Side-chain swaps in a minibinder against a PIN domain nuclease

The binder covers a surface of helices and loops on a PIN domain nuclease from a Verrucomicrobiota bacterium, where leucines, a valine and a tryptophan lie among polar and charged residues. The binder is a helical miniprotein of 70 residues. All structures and binding changes come from computational prediction, and none is measured.

Target sequence: MATTRARRVGMTGLLDTNVALYLLGGRLAARLPTGSYGVSVITEMELLAWPSLTTEEEKKVRQFLGQLVICELTPTIRARAVQLRREQHLKLPDAVVCATAMEFGVELWTNDTTLAKVPGLACRAVNLLA

Starting binder: QTIDELEDEFVKAYLSDNPNKNIKRVFRKFLRAAKKIDDPEERAYAINVMAQYGPRPYTEEEVERMIDAQ

In silico complex, binder last:
């Protein structure tokens, strides 16, 4: 029987933390194609964990994150991340991000060429402003 | 500490009214400051932060060369 996975969200792609930072900072040379983009909960935590955020700065971070799909660390994603870490020798945060993109069936937007070599993962790089 | 200040200044730059300009300013400031870091662990951390938050996706090797060229 062919397995049809219902798309959880019509998500266009997953951003790794660095691409999310480039987007937040207005560093991308071209706008992302029209669509719905997400980040792992790991990325959400990294951005909100910045020490010394003022109330105004935290509001900006939360507004930015509110425009993204926040992908939770589900048991299925955890299991795949563990497998990727063991087989591909990825640091755990990278393994989680890769596993998340694979579970959603979307491209991972990343400039990290090591991640582009992960079997079963489609990656897309971005260009930055000079 | 220089390390604490470095990450905080990048965060402020990313959240500022003109992130493109301010990220570049912070990066250049800390290129010069990092040349003065004697502690290898502190220097390695500074290189890592600058590569991660910098104005372009520089490698750590590229950042180190830019520091040495100061």

Each step makes one or more swaps in the parent sequence, meaning the best binder up to that point.

In the Y53R variant, predicted binding is weaker than in the starting design. The binder's Tyr53, in helix 3, rests against target Leu21 and Trp50 and hydrogen-bonds to the tryptophan. The variant cannot be placed reliably, but a charged arginine is probably a poor substitute for a ring on this nonpolar patch.

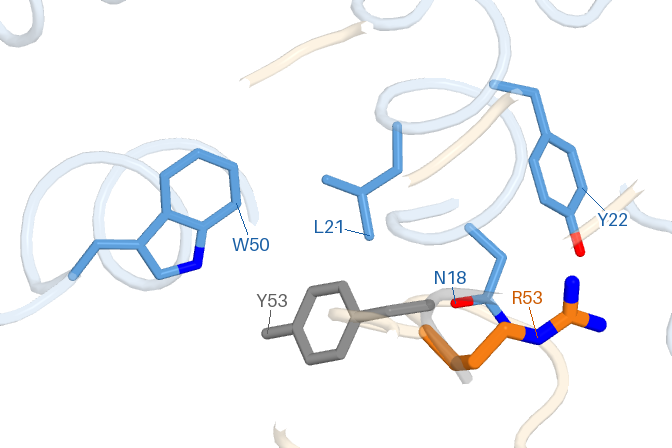
Y53R laid onto the parent's pose, with the old side chain gray, the new one orange, and target Asn18, Leu21, Tyr22 and Trp50 blue. These views use one predicted model apiece and draw its polar contacts as dashes; the text counts only contacts that most of the models share.

The P19D+P55S mutant is expected to bind less avidly than the parent sequence. Binder Pro19 lies against target Gly25, and the backbone of binder Pro55 hydrogen-bonds to target Arg27. The mutant's pose is uncertain; losing the rigid prolines may loosen these segments.

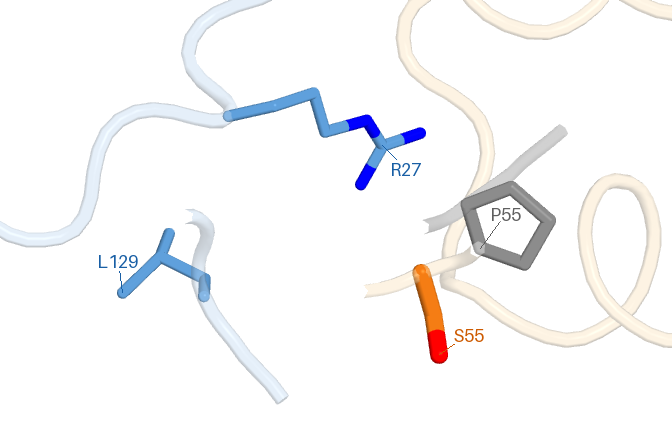
P55S beside target Arg27 and Leu129.

The V11G variant is predicted to bind better and becomes the parent sequence. Val11, in binder helix 1, sits against target Trp50, which glycine only grazes. Binder Asp8 now reaches target Pro51 and binder Glu60 forms a salt bridge with target Lys91, while binder Tyr14 leaves target Gly25. Removing the side chain may let the binder settle into a better fit.

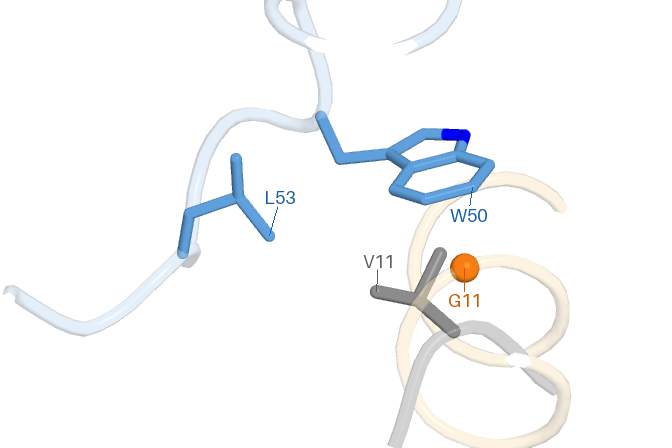
V11G beside target Trp50 and Leu53.

With I23L+P55I, modelled binding gets much worse. In the parent, binder Ile23 and Pro55 both meet target Arg27, through packing and a backbone hydrogen bond respectively. No dependable pose emerges, so either the altered branching or the freer loop could be responsible.

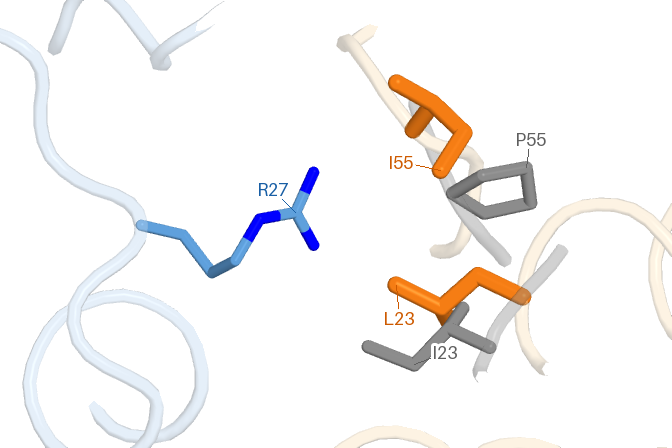
P55I and I23L beside target Arg27.

Versus the parent sequence, L15Y+N20F is predicted to bind far worse. Binder Leu15 nestles among target Leu24, Trp50, Glu57, Lys60 and Val61, while binder Asn20 hydrogen-bonds to target Arg27. The new contacts are unknown, but tyrosine may be too large for the hollow, and the phenylalanine ring cannot replace a polar amide.

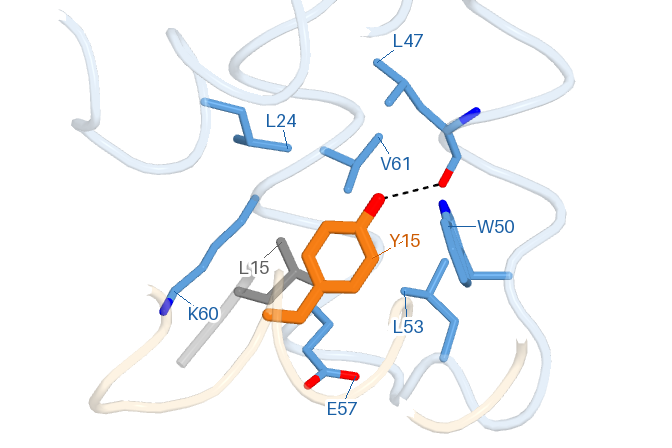
L15Y among target Leu24, Leu47, Trp50, Leu53, Glu57, Lys60 and Val61.

In the Y14H+N48E variant, computed binding is much stronger, and both swaps are carried forward. Binder His14 keeps the tyrosine's contact with target Leu21. In binder helix 3, Asn48 hardly reaches target Lys91, whereas Glu48 lies against it and forms a salt bridge. Binder Pro19 also gains contact with target Arg27. The new charge pair is a plausible cause, although neither swap is tested alone.

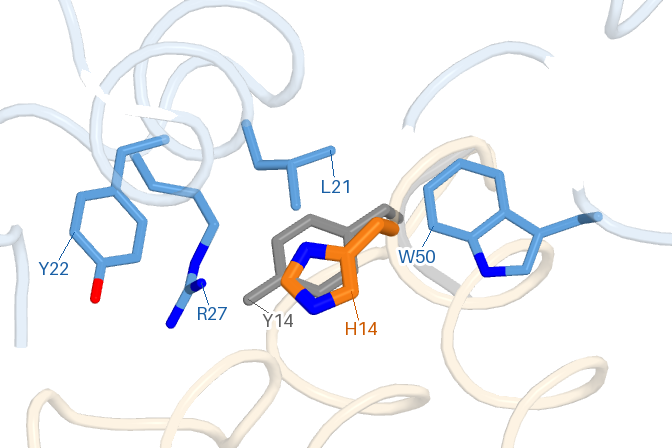
Y14H beside target Leu21, Tyr22, Arg27 and Trp50.

The L15Q+R56V mutant is expected to bind far less avidly than the parent sequence. Binder Leu15 contacts target Leu24, Glu57 and Val61, whereas binder Arg56 only brushes target Tyr22 and Leu128. The mutant has no reliable placement, but a polar amide in the leucine's largely greasy site seems the likelier problem.

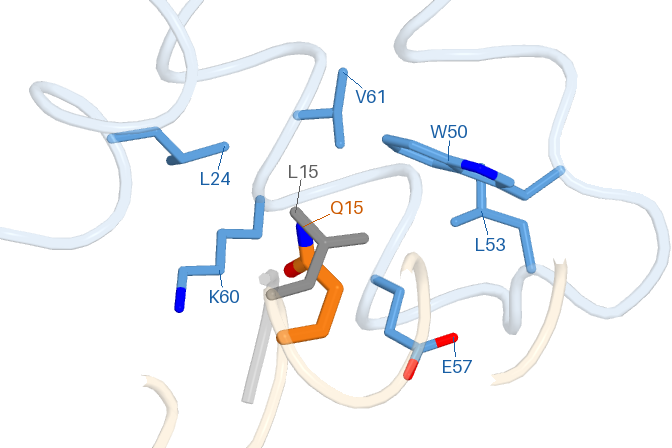
L15Q laid onto the parent's pose, among target Leu24, Trp50, Leu53, Glu57, Lys60 and Val61.

The D8P+Y53F variant binds much worse in the prediction. Binder Asp8 hydrogen-bonds to both the backbone and side chain of target Ser52; proline loses these bonds and keeps only the contact with target Pro51. It may also distort helix 1. Binder Phe53 still covers target Leu21 and Trp50. New contacts from binder Glu7 to target Pro51, and from binder Phe10 and His14 to target Trp50, do not compensate.

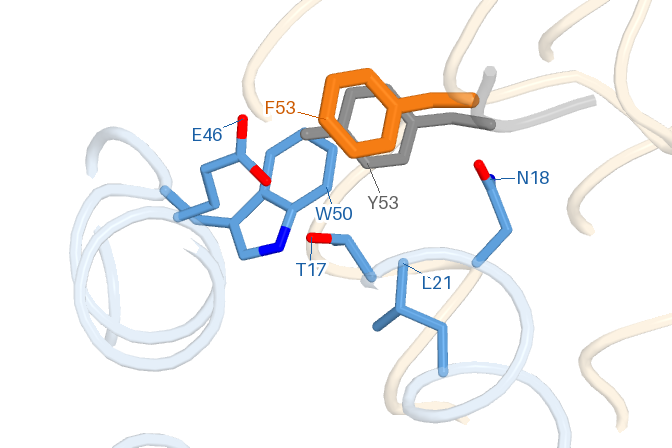
Y53F beside target Thr17, Asn18, Leu21, Glu46 and Trp50.

With E7G+I23M, predicted binding drops sharply. Binder Glu7 makes only glancing contact with target Trp50, and binder Ile23 leans on target Arg27. Glycine might destabilize helix 1, or flexible methionine might support the arginine less well, but the pose is too uncertain to tell.

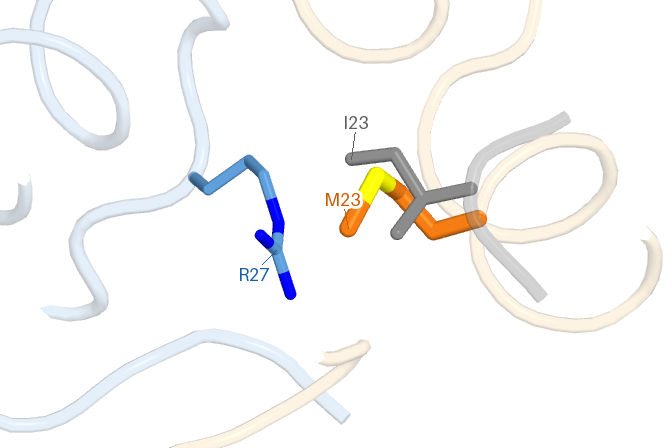
I23M beside target Arg27.

Against the parent sequence, E7L+H14F is computed to bind far worse. Binder Leu7 stays as marginal to target Trp50 as the glutamate, while binder Phe14 touches that tryptophan as well as target Leu21. Packing is lost between binder Asp8 and target Pro51, and between binder Glu48 and target Lys91, suggesting that the added nonpolar contact comes with a poorer fit elsewhere.

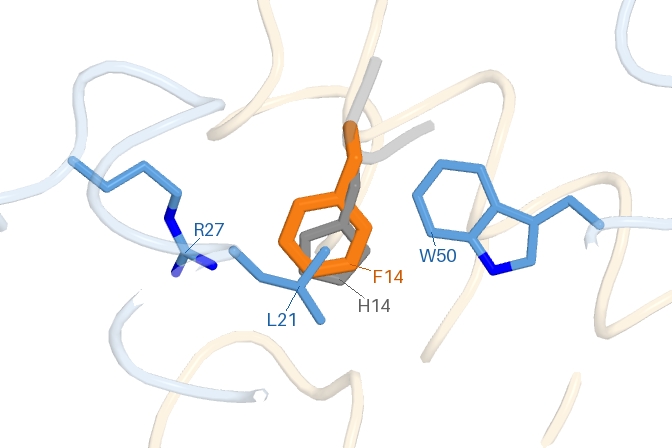
H14F beside target Leu21, Arg27 and Trp50.

In the E7I+E60N variant, modelled binding is much weaker than in the parent sequence. Binder Ile7 again only skims target Trp50, and neutral Asn60 gives up the salt bridge to target Lys91. Binder Glu48 also stops packing against that lysine, and binder Gln52 loses its backbone hydrogen bond to target Asn18. These losses may act together.

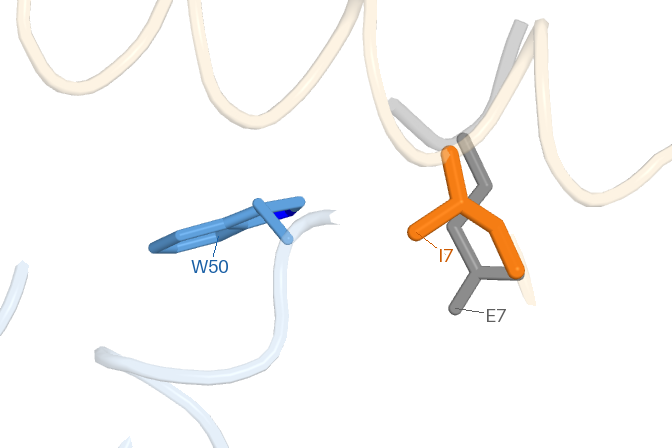
E7I beside target Trp50.

The K12R mutant is expected to bind less avidly than the parent sequence. Binder Arg12 keeps the lysine's salt bridge to target Glu57 and adds packing and a hydrogen bond at target Ser52. However, binder Leu15 and Glu48 lose their packing against target Glu57 and Lys91, respectively. The bulkier charged group may shift the binder slightly.

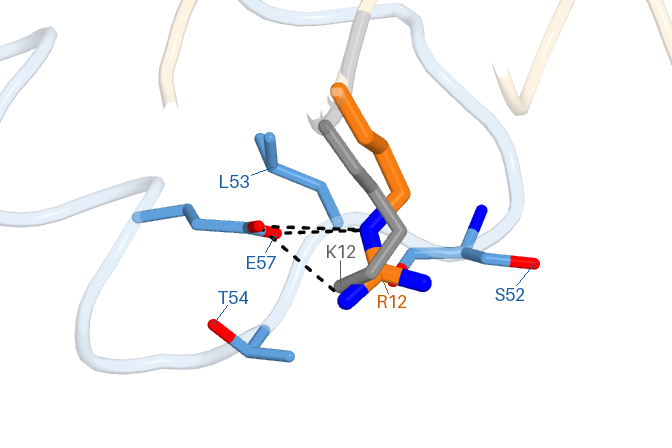
K12R beside target Ser52, Leu53, Thr54 and Glu57.

The Y53F variant, with no accompanying swap, is predicted to bind far worse. Either ring lies against target Leu21 and Trp50, although packing is lost between binder Pro19 and target Arg27 and between binder Glu48 and target Lys91. The hydroxyl appears to matter, yet the local contacts do not explain why: its likely role in the starting design, a hydrogen bond to target Trp50, is not seen in this parent.

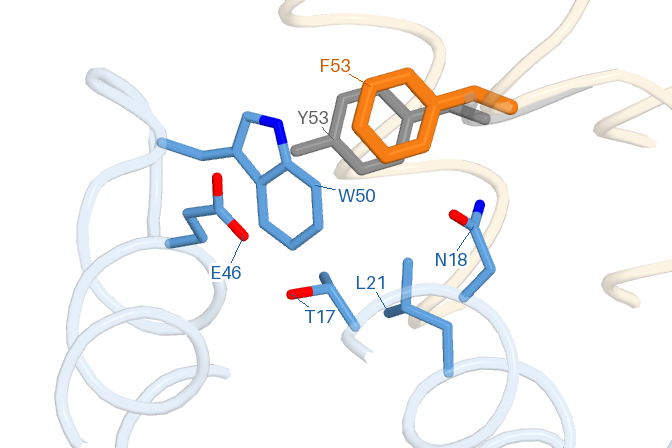
Y53F near target Thr17, Asn18, Leu21, Glu46 and Trp50.

With G11I+Q52S, computed binding gets much worse. Binder Gly11 sits at the edge of target Trp50, and the backbone of binder Gln52 hydrogen-bonds to target Asn18. The variant cannot be positioned with confidence. Crowding by isoleucine would agree with the earlier preference for glycine over valine, though the serine may contribute.

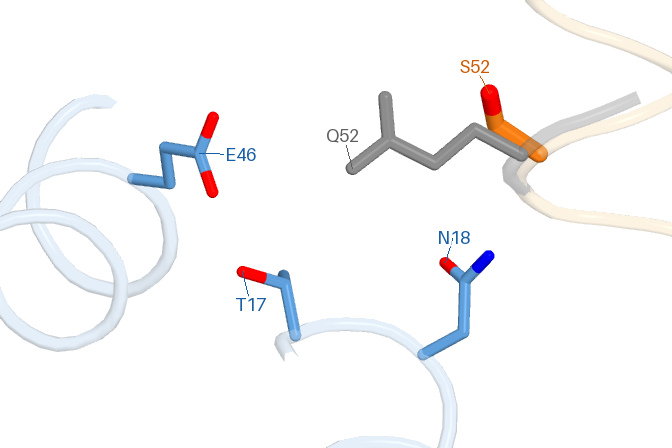
Q52S beside target Thr17, Asn18 and Glu46.

Versus the parent sequence, N20Y+I23D is predicted to bind far worse. Binder Asn20 and Ile23 hold target Arg27 by a hydrogen bond and by packing. Aspartate could in principle pair with arginine, but no trustworthy pose results, and the original shapes may matter more than added charge.

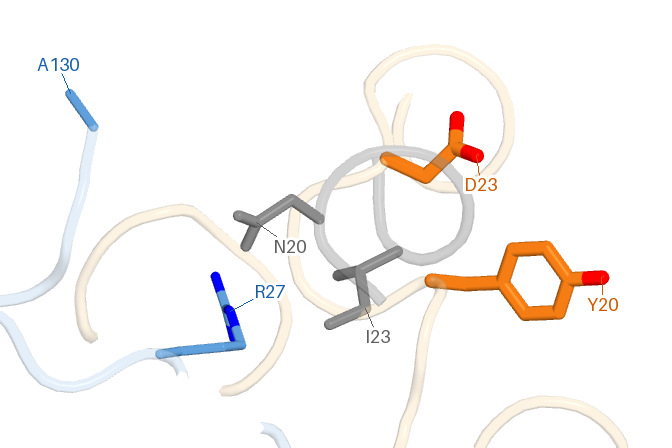
N20Y and I23D laid onto the parent's pose, beside target Arg27 and Ala130.

In the F10L+F30L variant, predicted binding is stronger, and both swaps join the parent sequence. Neither position touches the target consistently before or after, so the smaller side chains probably act through the packing of binder helices 1 and 2. Binder Lys12 gains contact with target Trp50 and Ser52, including a hydrogen bond to the serine. Binder Asp8 and Glu48 lose packing against target Ser52 and Lys91, respectively.

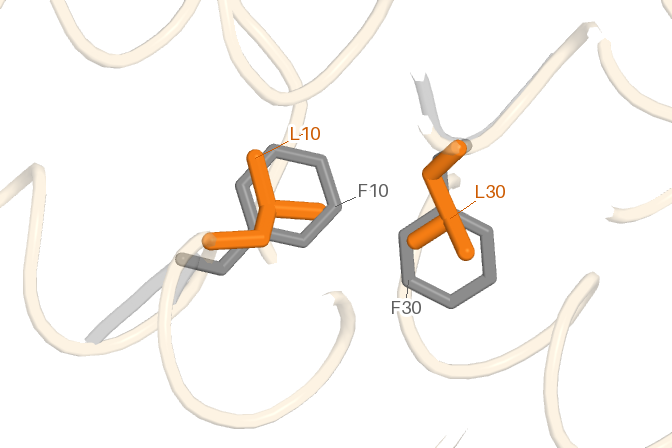
F10L and F30L, with no target residue close enough to be drawn.

The P57K+E60V mutant is expected to bind more avidly and is carried forward. In the binder's loop, Pro57 touches target Asn111; Lys57 keeps that contact, reaches the acidic target Asp112 and makes a backbone hydrogen bond to target Tyr22. Binder Gln52 adds a hydrogen bond to target Asn18, and binder Asp8 regains its packing against target Ser52. These gains apparently outweigh the loss of the salt bridge from binder position 60 to target Lys91 and of contacts from binder Lys12 to target Trp50 and Leu53.

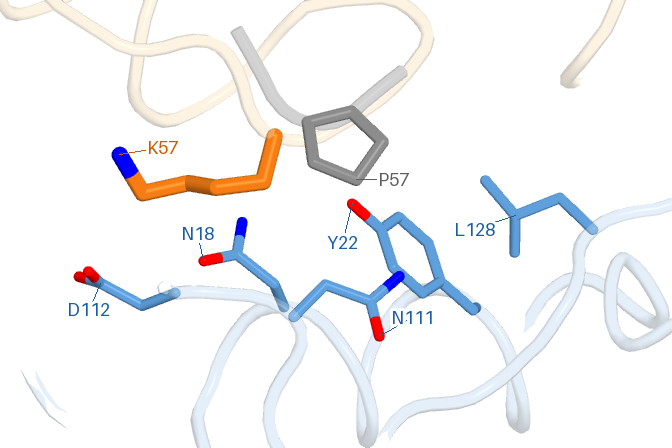
P57K among target Asn18, Tyr22, Asn111, Asp112 and Leu128.

The D8V+P19Y variant is modelled as binding much worse. Binder Val8 still touches target Pro51 but cannot make the aspartate's hydrogen bonds to target Ser52. Binder Tyr19 keeps target Arg27 and loses target Gly25. The arginine now hydrogen-bonds to binder His14 instead of Asn20, and binder Lys12 no longer packs against target Ser52 or Glu57. As with proline at position 8, losing the polar anchor is a plausible cause, though not an isolated one.

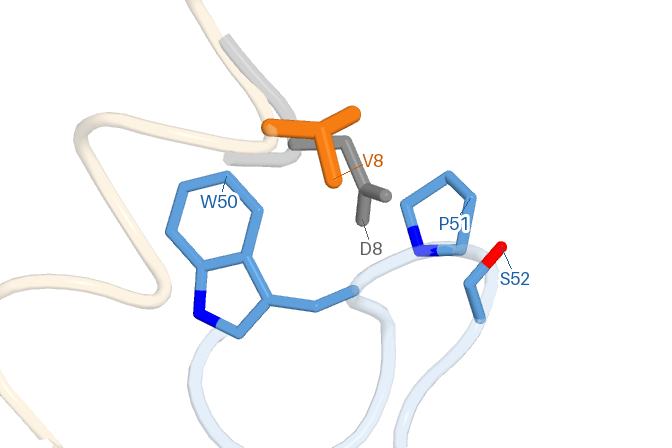
D8V beside target Trp50, Pro51 and Ser52.

The best design overall carries F10L+V11G+Y14H+F30L+N48E+P57K+E60V. It is predicted to bind far better than the starting design, with a confidently modelled interface.

Final binder: QTIDELEDELGKAHLSDNPNKNIKRVFRKLLRAAKKIDDPEERAYAIEVMAQYGPRKYTVEEVERMIDAQ

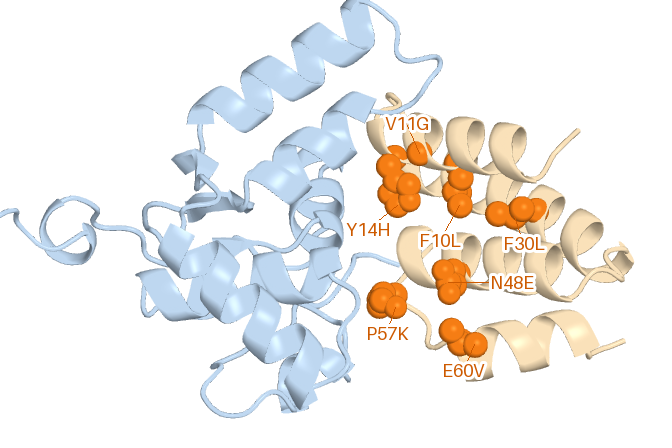
The final complex, with the target pale blue, the binder pale orange and side chains that differ from the start as orange spheres.

The predictions favor a binder that covers the target's nonpolar patch without crowding it: leucine at position 15 against target Leu24 and Val61, tyrosine at 53 against target Leu21 and Trp50, histidine at 14 beside target Leu21, and glycine at 11. Around this patch they favor matched polar partners, with binder Asp8 at target Ser52, binder Gln52 at target Asn18, and salt bridges from binder Lys12, Asp17 and Glu48 to target Glu57, Lys60 and Lys91, respectively. Binder Pro19, Asn20, Ile23 and Pro55 surround target Arg27, and binder Lys57 extends the interface to target Asp112. The salt bridge from binder position 60 appears dispensable, at least alongside Lys57.

Single swaps argue against valine at binder position 11, arginine at 12, and arginine or phenylalanine at 53. Paired swaps argue, less specifically, against nonpolar residues at 8, bulky or polar replacements at 15, and changes to the residues around target Arg27. Every pair that replaces binder Glu7 also fares badly, despite its slight contact with the target.